Q: The target is a carrier domain-containing protein from Candidatus Chisholmbacteria, possibly just one domain of it.

Target sequence: MNPADNQGNQLNQELKIKSILSDHLGIAVQDLTPNADLREDLNAEELEIADLLMKLEKELAIRISREDAKRIKTVGDILEYFQD

Starting minibinder: SDDYREFLRMQVQKLIILFKKEGVDPEIIEEIEKVKNNENITYESVLRLFADIIVKLDPKKQKILFKFVDAFEDAVKEFAEENGIDEEEEEEEN

Predicted complex (target, then binder):
Amino acid sequence: MNPADNQGNQLNQELKIKSILSDHLGIAVQDLTPNADLREDLNAEELEIADLLMKLEKELAIRISREDAKRIKTVGDILEYFQD
Amino acid sequence: SDDYREFLRMQVQKLIILFKKEGVDPEIIEEIEKVKNNENITYESVLRLFADIIVKLDPKKQKILFKFVDAFEDAVKEFAEENGIDEEEEEEEN
């Protein structure tokens, strides 16, 4: 892997994640705040969340363990998970 | 390099044309033009522009911008491959 991609990668990844979230959940980007709870604020059901996380894994080429998936509650949790 | 900056300006100009056709608010168009006309346009400044304006667009125009961003990333990769761009630009620090 080429480490030279780091600076542009983080901003590009955030835009990509928000694109996937907005398209999958039907939510405007303005409503994808870090504190927005996927279930309570964005009304996502468990199967929708599972689908969303699988799509994120595929598009970003990063695995999400089952333990980490259970910890993901908010949009901010998703953003932090993929920025490391 | 000047070639890369001009490439970036052309990409931003394509966005301006697209958004004018879609009826995007003139104030947003003005923000985009400021980045296009910046002498020191960079890949990061273009991405920051996308992030700044996305929250000001309605959902239909957000989808259009996201598609544009995907095409932009492909175009940047293609430009880099065709021109041999890498991280060895220390000689241009003059």
């Amino acid at each position: 892997m080429n480490p030279a991609d780091n600076q542009g990668n983080q901003l590009n990844q955030e835009l990509k994640i928000k694109s996937i979230l907005s398209d999958h959940l039907g939510i405007a980007v303005q409503d994808l705040t870090p504190n927005a709870d996927l279930r309570e604020d964005l009304n996502a059901e468990e199967l929708e969340i599972a689908d969303l996380l699988m799509k994120l894994e595929k598009e970003l080429a990063i695995r999400i363990s089952r333990e980490d998936a259970k910890r993901i509650k908010t949009v901010g949790d998703i953003l932090e998970y993929f920025q490391d | 390099s000047d070639d890369y900056r001009e490439f970036l300006r052309m990409q931003v100009q394509k966005l301006i044309i697209l958004f004018k056709k879609e009826g995007v608010d003139p104030e947003i168009i003005e923000e985009i033009e400021k980045v296009k006309n910046n002498e020191n346009i960079t890949y990061e400044s273009v991405l920051r522009l996308f992030a700044d304006i996305i929250v000001k667009l309605d959902p239909k125009k957000q989808k259009i911008l996201f598609k544009f961003v995907d095409a932009f990333e492909d175009a940047v990769k293609e430009f880099a491959e065709e021109n041999g761009i890498d991280e060895e630009e220390e000689e241009e620090e003059n």

A: All structures and outcomes here are computed predictions, with no binding measurements behind them.

Q: What does Phe66Val, in the binder's fourth helix, do?

A: This mutant is inferior by the score to the starting design, which remains the parent sequence. A large aromatic ring gives way to a small, branched side chain less suited to a helix. Neither version is placed reliably on the target, so contacts cannot explain the result.

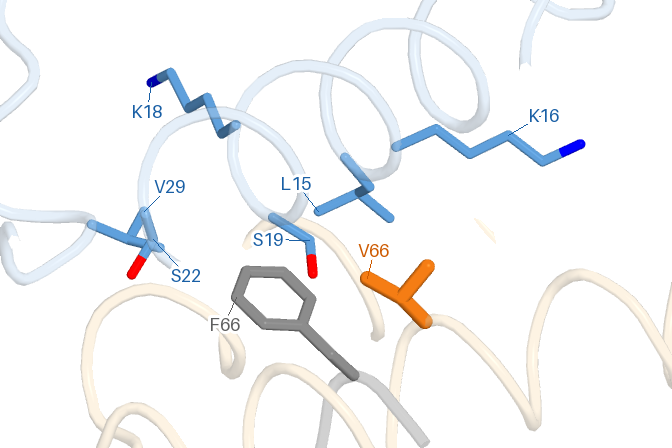
Phe66Val, with the old side chain in gray, the new one in orange, and target residues Leu15, Lys16, Lys18, Ser19, Ser22 and Val29 in blue. Each close-up shows one of several predicted models, with close polar atoms joined by dashes; the description keeps to bonds found in a majority of the models.

Q: How does Glu73Leu fare in the same helix?

A: It is also inferior by the score. Leucine replaces a charged group with one that cannot form hydrogen bonds, but with the docking uncertain before and after, no particular contact can be blamed.

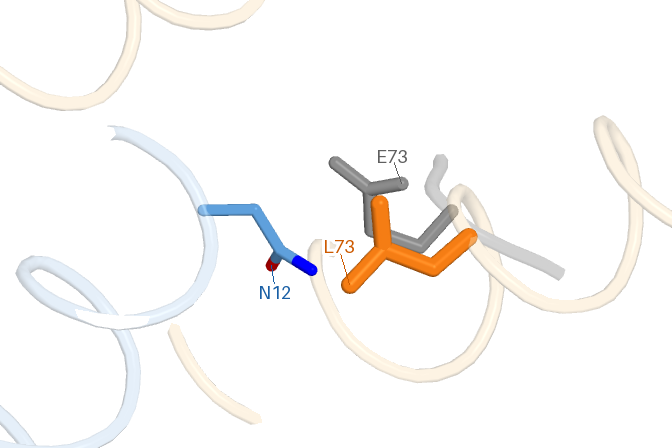
Glu73Leu, shown with target Asn12.

Q: What about Val55Thr, in the third helix?

A: By the score, it is inferior to the parent sequence. Threonine keeps roughly valine's shape while swapping a methyl for a hydroxyl, and the binder still has no well-defined position on the target.

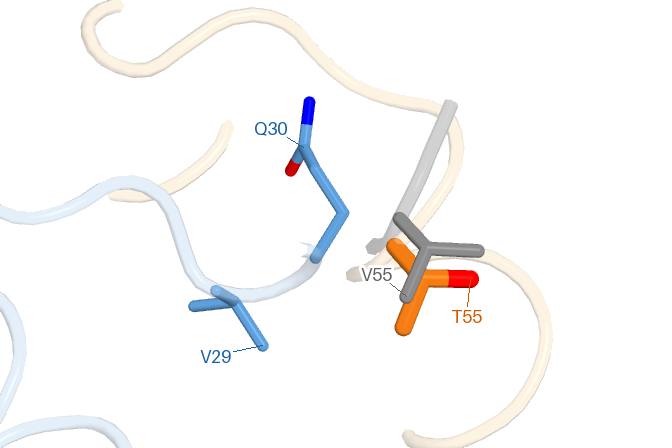
Val55Thr, shown with target Val29 and Gln30.

Q: And Phe50Trp, also in the third helix?

A: That mutant scores as inferior and is set aside. The side chain stays aromatic but grows bulkier. Neither complex is dependable enough to show whether the bulk matters at the interface.

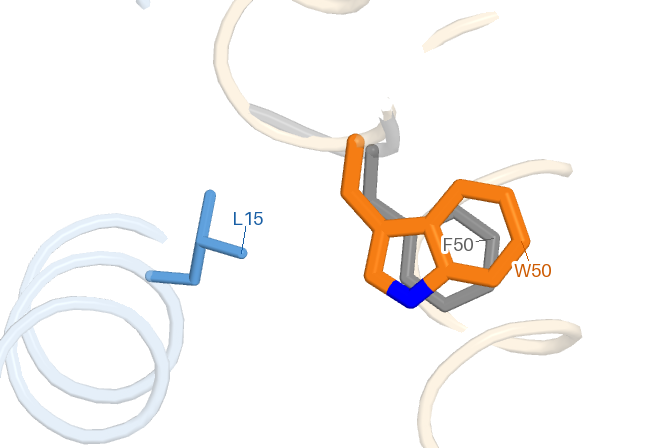
Phe50Trp, shown with target Leu15.

Q: What happens with Val55Pro?

A: The result is inferior by the score. Proline lacks the backbone NH used in helical hydrogen bonds and may disturb the end of the third helix. That is an inference from chemistry, as the docking remains unresolved.

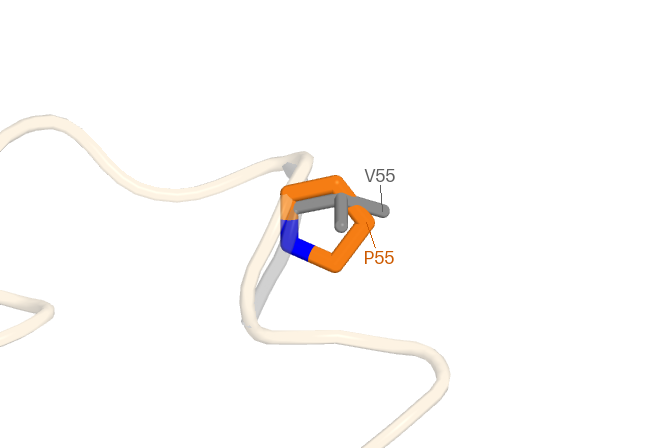
Val55Pro, with the old binder laid onto the new pose and no target residue near enough to draw.

Q: How does Phe66Tyr compare?

A: It too is inferior by the score. Tyrosine keeps the ring and adds a hydroxyl, but there is again no trustworthy interface to interpret. Phenylalanine is preferred here over both tyrosine and valine.

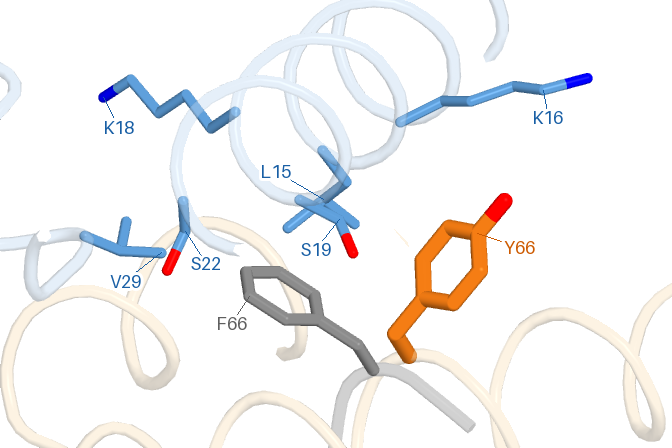
Phe66Tyr, shown with target Leu15, Lys16, Lys18, Ser19, Ser22 and Val29.

Q: What comes of Leu47Asn, in the third helix?

A: The score marks it as inferior, so the parent sequence is still the starting design. Asparagine is more polar than leucine and a poorer helix former. Either could matter, but the binder's placement is too uncertain to tell.

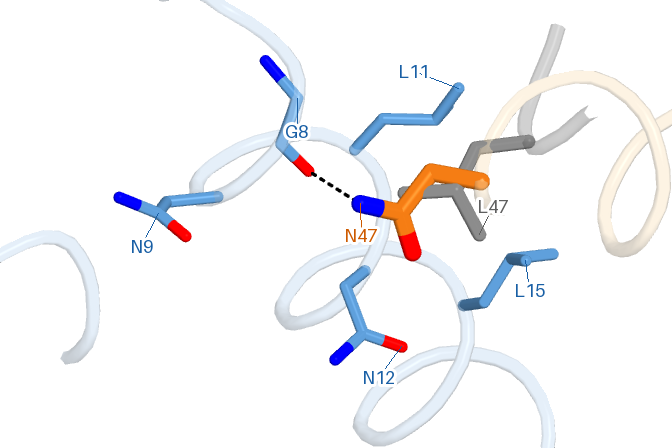
Leu47Asn, shown with target Gly8, Asn9, Leu11, Asn12 and Leu15.

Q: And Ala51Leu, one helical turn along?

A: This mutant is far superior by the score and becomes the parent sequence. With alanine there is no reliable docking, whereas the binder's new Leu51 rests against Leu11, Glu14 and Leu15 on a target helix. The longer nonpolar side chain probably reaches a hydrophobic patch formed by the two target leucines, giving the binder an anchor that a methyl group cannot provide.

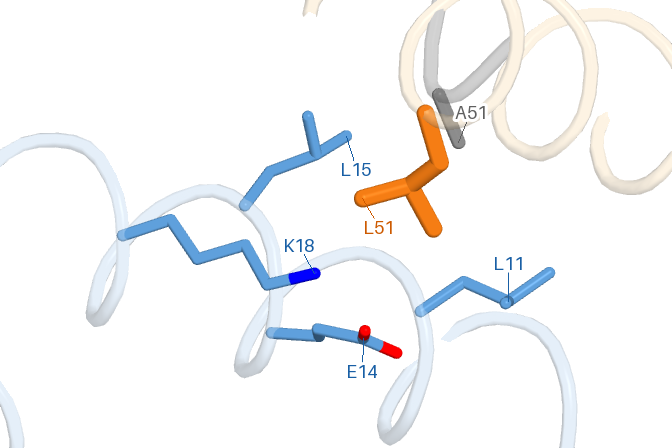
Ala51Leu, shown with target Leu11, Glu14, Leu15 and Lys18.

Q: With that change in place, what does Glu44Met do earlier in the third helix?

A: It is inferior by the score and is dropped. The glutamate touches target Gln7 and Leu11, while methionine keeps only Gln7. The binder's Leu47 also loses its contact with target Leu15, which suggests that methionine shifts the neighboring packing unfavorably.

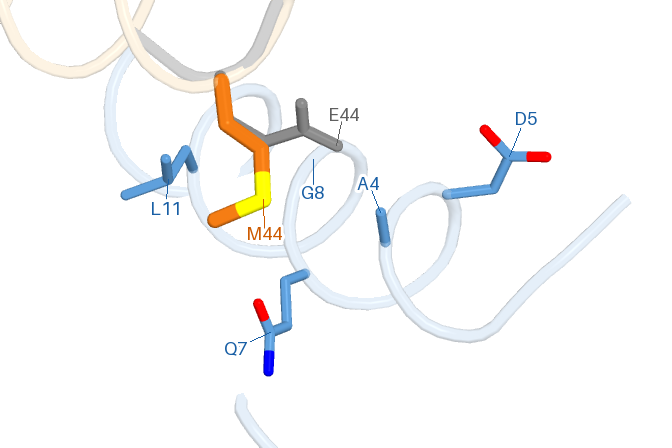
Glu44Met, shown with target Ala4, Asp5, Gln7, Gly8 and Leu11.

Q: What is the effect of Leu51Asp?

A: By the score, it is far inferior. Leucine's packing against target Leu11, Glu14 and Leu15 gives way to a complex with no dependable arrangement. A short, negatively charged side chain is probably costly to bury against two leucines, and target Glu14 may repel it as well. The binder keeps Leu51.

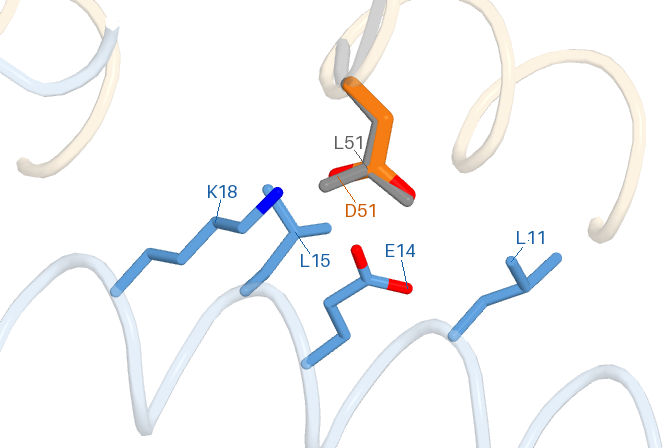
Leu51Asp, with the mutant laid onto the earlier design's pose beside target Leu11, Glu14, Leu15 and Lys18.

Q: How does Glu44Val turn out?

A: It is superior by the score and joins Ala51Leu in the parent sequence. Like methionine, valine keeps target Gln7 and gives up target Leu11, so its own contacts do not explain the gain. This time no contact is lost elsewhere, so a compact side chain may fit without disturbing its neighbors.

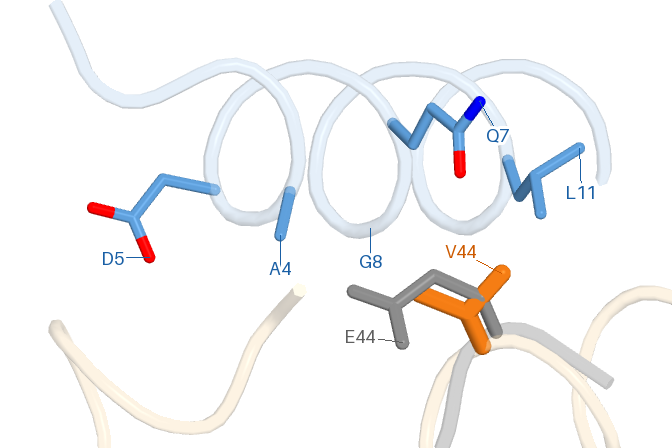
Glu44Val, shown with target Ala4, Asp5, Gln7, Gly8 and Leu11.

Q: What about Asn94Asp, at the binder's C-terminus?

A: The mutant is about level by the score, and the parent sequence stays as it is. Neither residue makes a lasting contact with the target from this tail, which is probably why the added charge matters little.

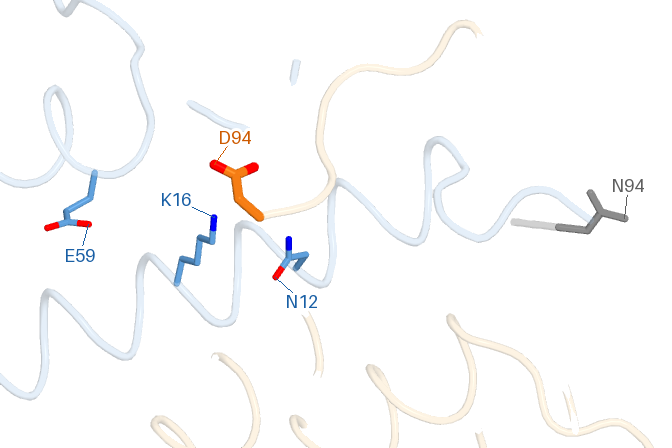
Asn94Asp, with the old binder laid onto the new pose and target Asn12, Lys16 and Glu59 drawn.

Q: And Glu93Leu, next to it?

A: The score is essentially unchanged, so the change is not kept. The glutamate lies near target Asp5, another negative charge, while leucine has no consistent partner. Removing that possible repulsion seems to gain little, perhaps because the tail can already move away.

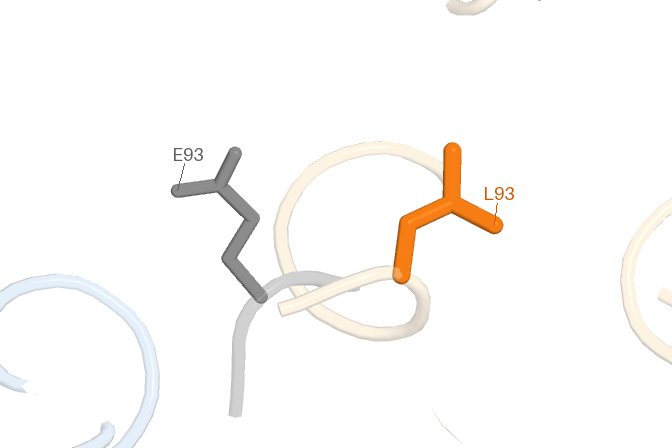
Glu93Leu, with the old binder laid onto the new pose and no target residue near enough to draw.

Q: Back in the third helix, what does Val44Trp do?

A: It is far inferior by the score. Valine sits against target Gln7, but with tryptophan the binder no longer docks in a definite way. The large ring system probably cannot be accommodated, which fits the preference for valine over the longer glutamate and methionine.

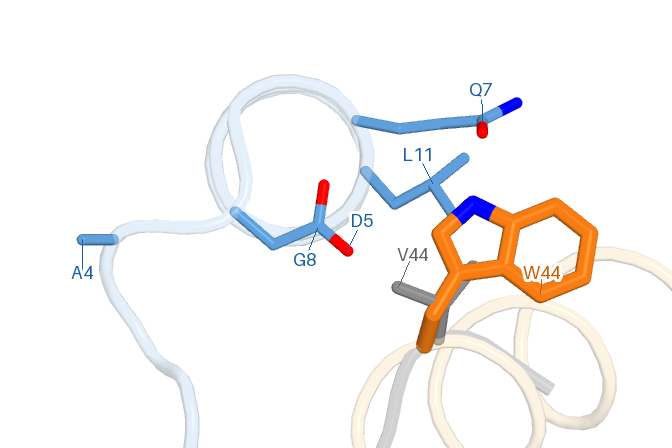
Val44Trp, shown with target Ala4, Asp5, Gln7, Gly8 and Leu11.

Q: How does Leu47Gln fare?

A: This one is inferior by the score. Leucine lies against target Gly8, Leu11, Asn12 and Leu15, whereas glutamine retains only Leu11 and Asn12. The binder's Phe66 also loses touch with target Lys18. A polar amide seems less suited than leucine to the space beside the target's glycine and leucines.

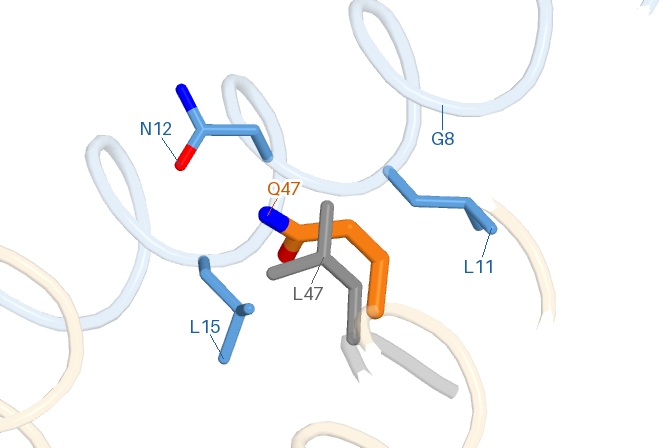
Leu47Gln, shown with target Gly8, Leu11, Asn12 and Leu15.

Q: And Leu47Arg?

A: Arginine is far inferior by the score, so leucine stays. The packing on target Gly8, Leu11, Asn12 and Leu15 is replaced by an uncertain placement of the whole binder. Taken with asparagine and glutamine, this suggests that the position needs a nonpolar side chain and tolerates a long, charged one especially poorly.

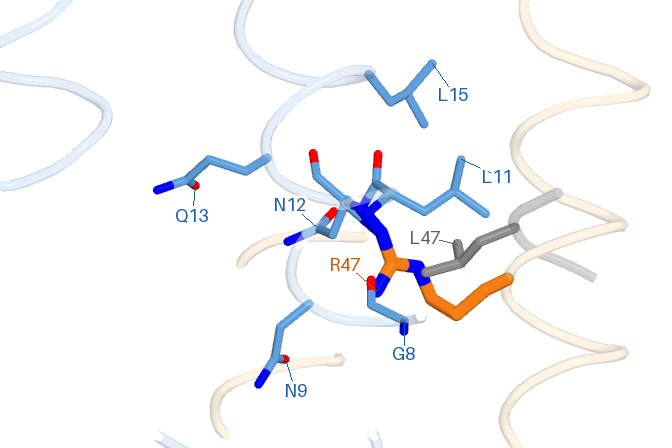
Leu47Arg, shown with target Gly8, Asn9, Leu11, Asn12, Gln13 and Leu15.

Q: What happens with Glu73Asn, in the fourth helix?

A: It is superior by the score and is carried forward. Glutamate only grazes target Asn12, while asparagine forms a hydrogen bond with it. Elsewhere, the binder's Tyr43 gains a hydrogen bond to the same residue, and binder Phe66 picks up target Leu15 as binder Leu47 lets it go. The short amide, able to both donate and accept hydrogen bonds, probably helps organize this polar spot. Leucine, inferior here in the starting design, offers no such bond.

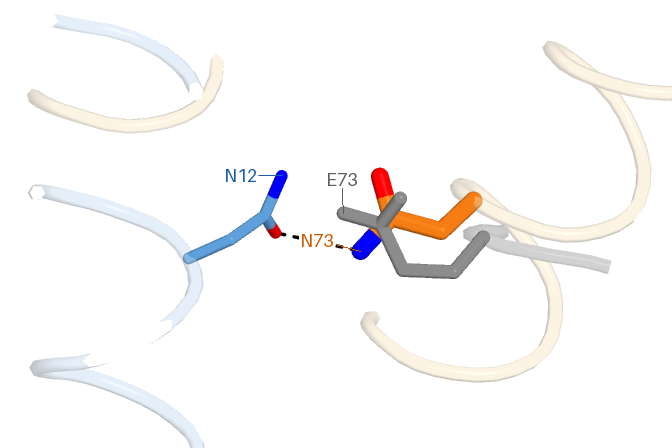
Glu73Asn, shown with target Asn12.

Q: Which design is best overall?

A: The one carrying Glu44Val + Ala51Leu + Glu73Asn. It is far superior to the start by the score, and its interface is predicted with confidence.

Its sequence is: SDDYREFLRMQVQKLIILFKKEGVDPEIIEEIEKVKNNENITYVSVLRLFLDIIVKLDPKKQKILFKFVDAFNDAVKEFAEENGIDEEEEEEEN

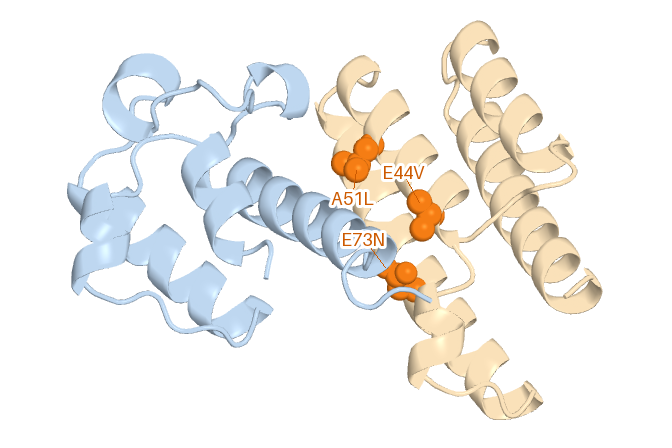
The whole final complex, with the target in pale blue, the binder in pale orange and the side chains that differ from the start as orange spheres.

Q: What does this target want from a binder?

A: The predictions favor a nonpolar core over target Leu11 and Leu15. Binder Leu51 covers both, along with target Glu14, while binder Leu47 meets target Gly8, Leu11 and Asn12. The binder's Arg48 adds packing on target Leu11, and its Phe50 on target Leu15. From the fourth helix, the ring of Phe66 spans target Leu15, Lys18, Ser19 and Val29.

Around that core, they favor compact packing and neutral hydrogen-bonding groups. At one end, binder Val44 touches target Gln7, and binder Tyr43 and Asn73 bond to target Asn12. At the other, target Gln30 bonds to the binder's Gln62 and to the backbone of its Val55 and Leu57. Binder Ile54 and Gln62 rest on target Val29, with Gln62 also bonding to its backbone. Several of these positions are never varied, so their roles rest on the modelled structure alone.

The predictions disfavor charge at binder position 51, polar or charged side chains at 47, and long or bulky ones at 44. The changes in the C-terminal tail make little difference.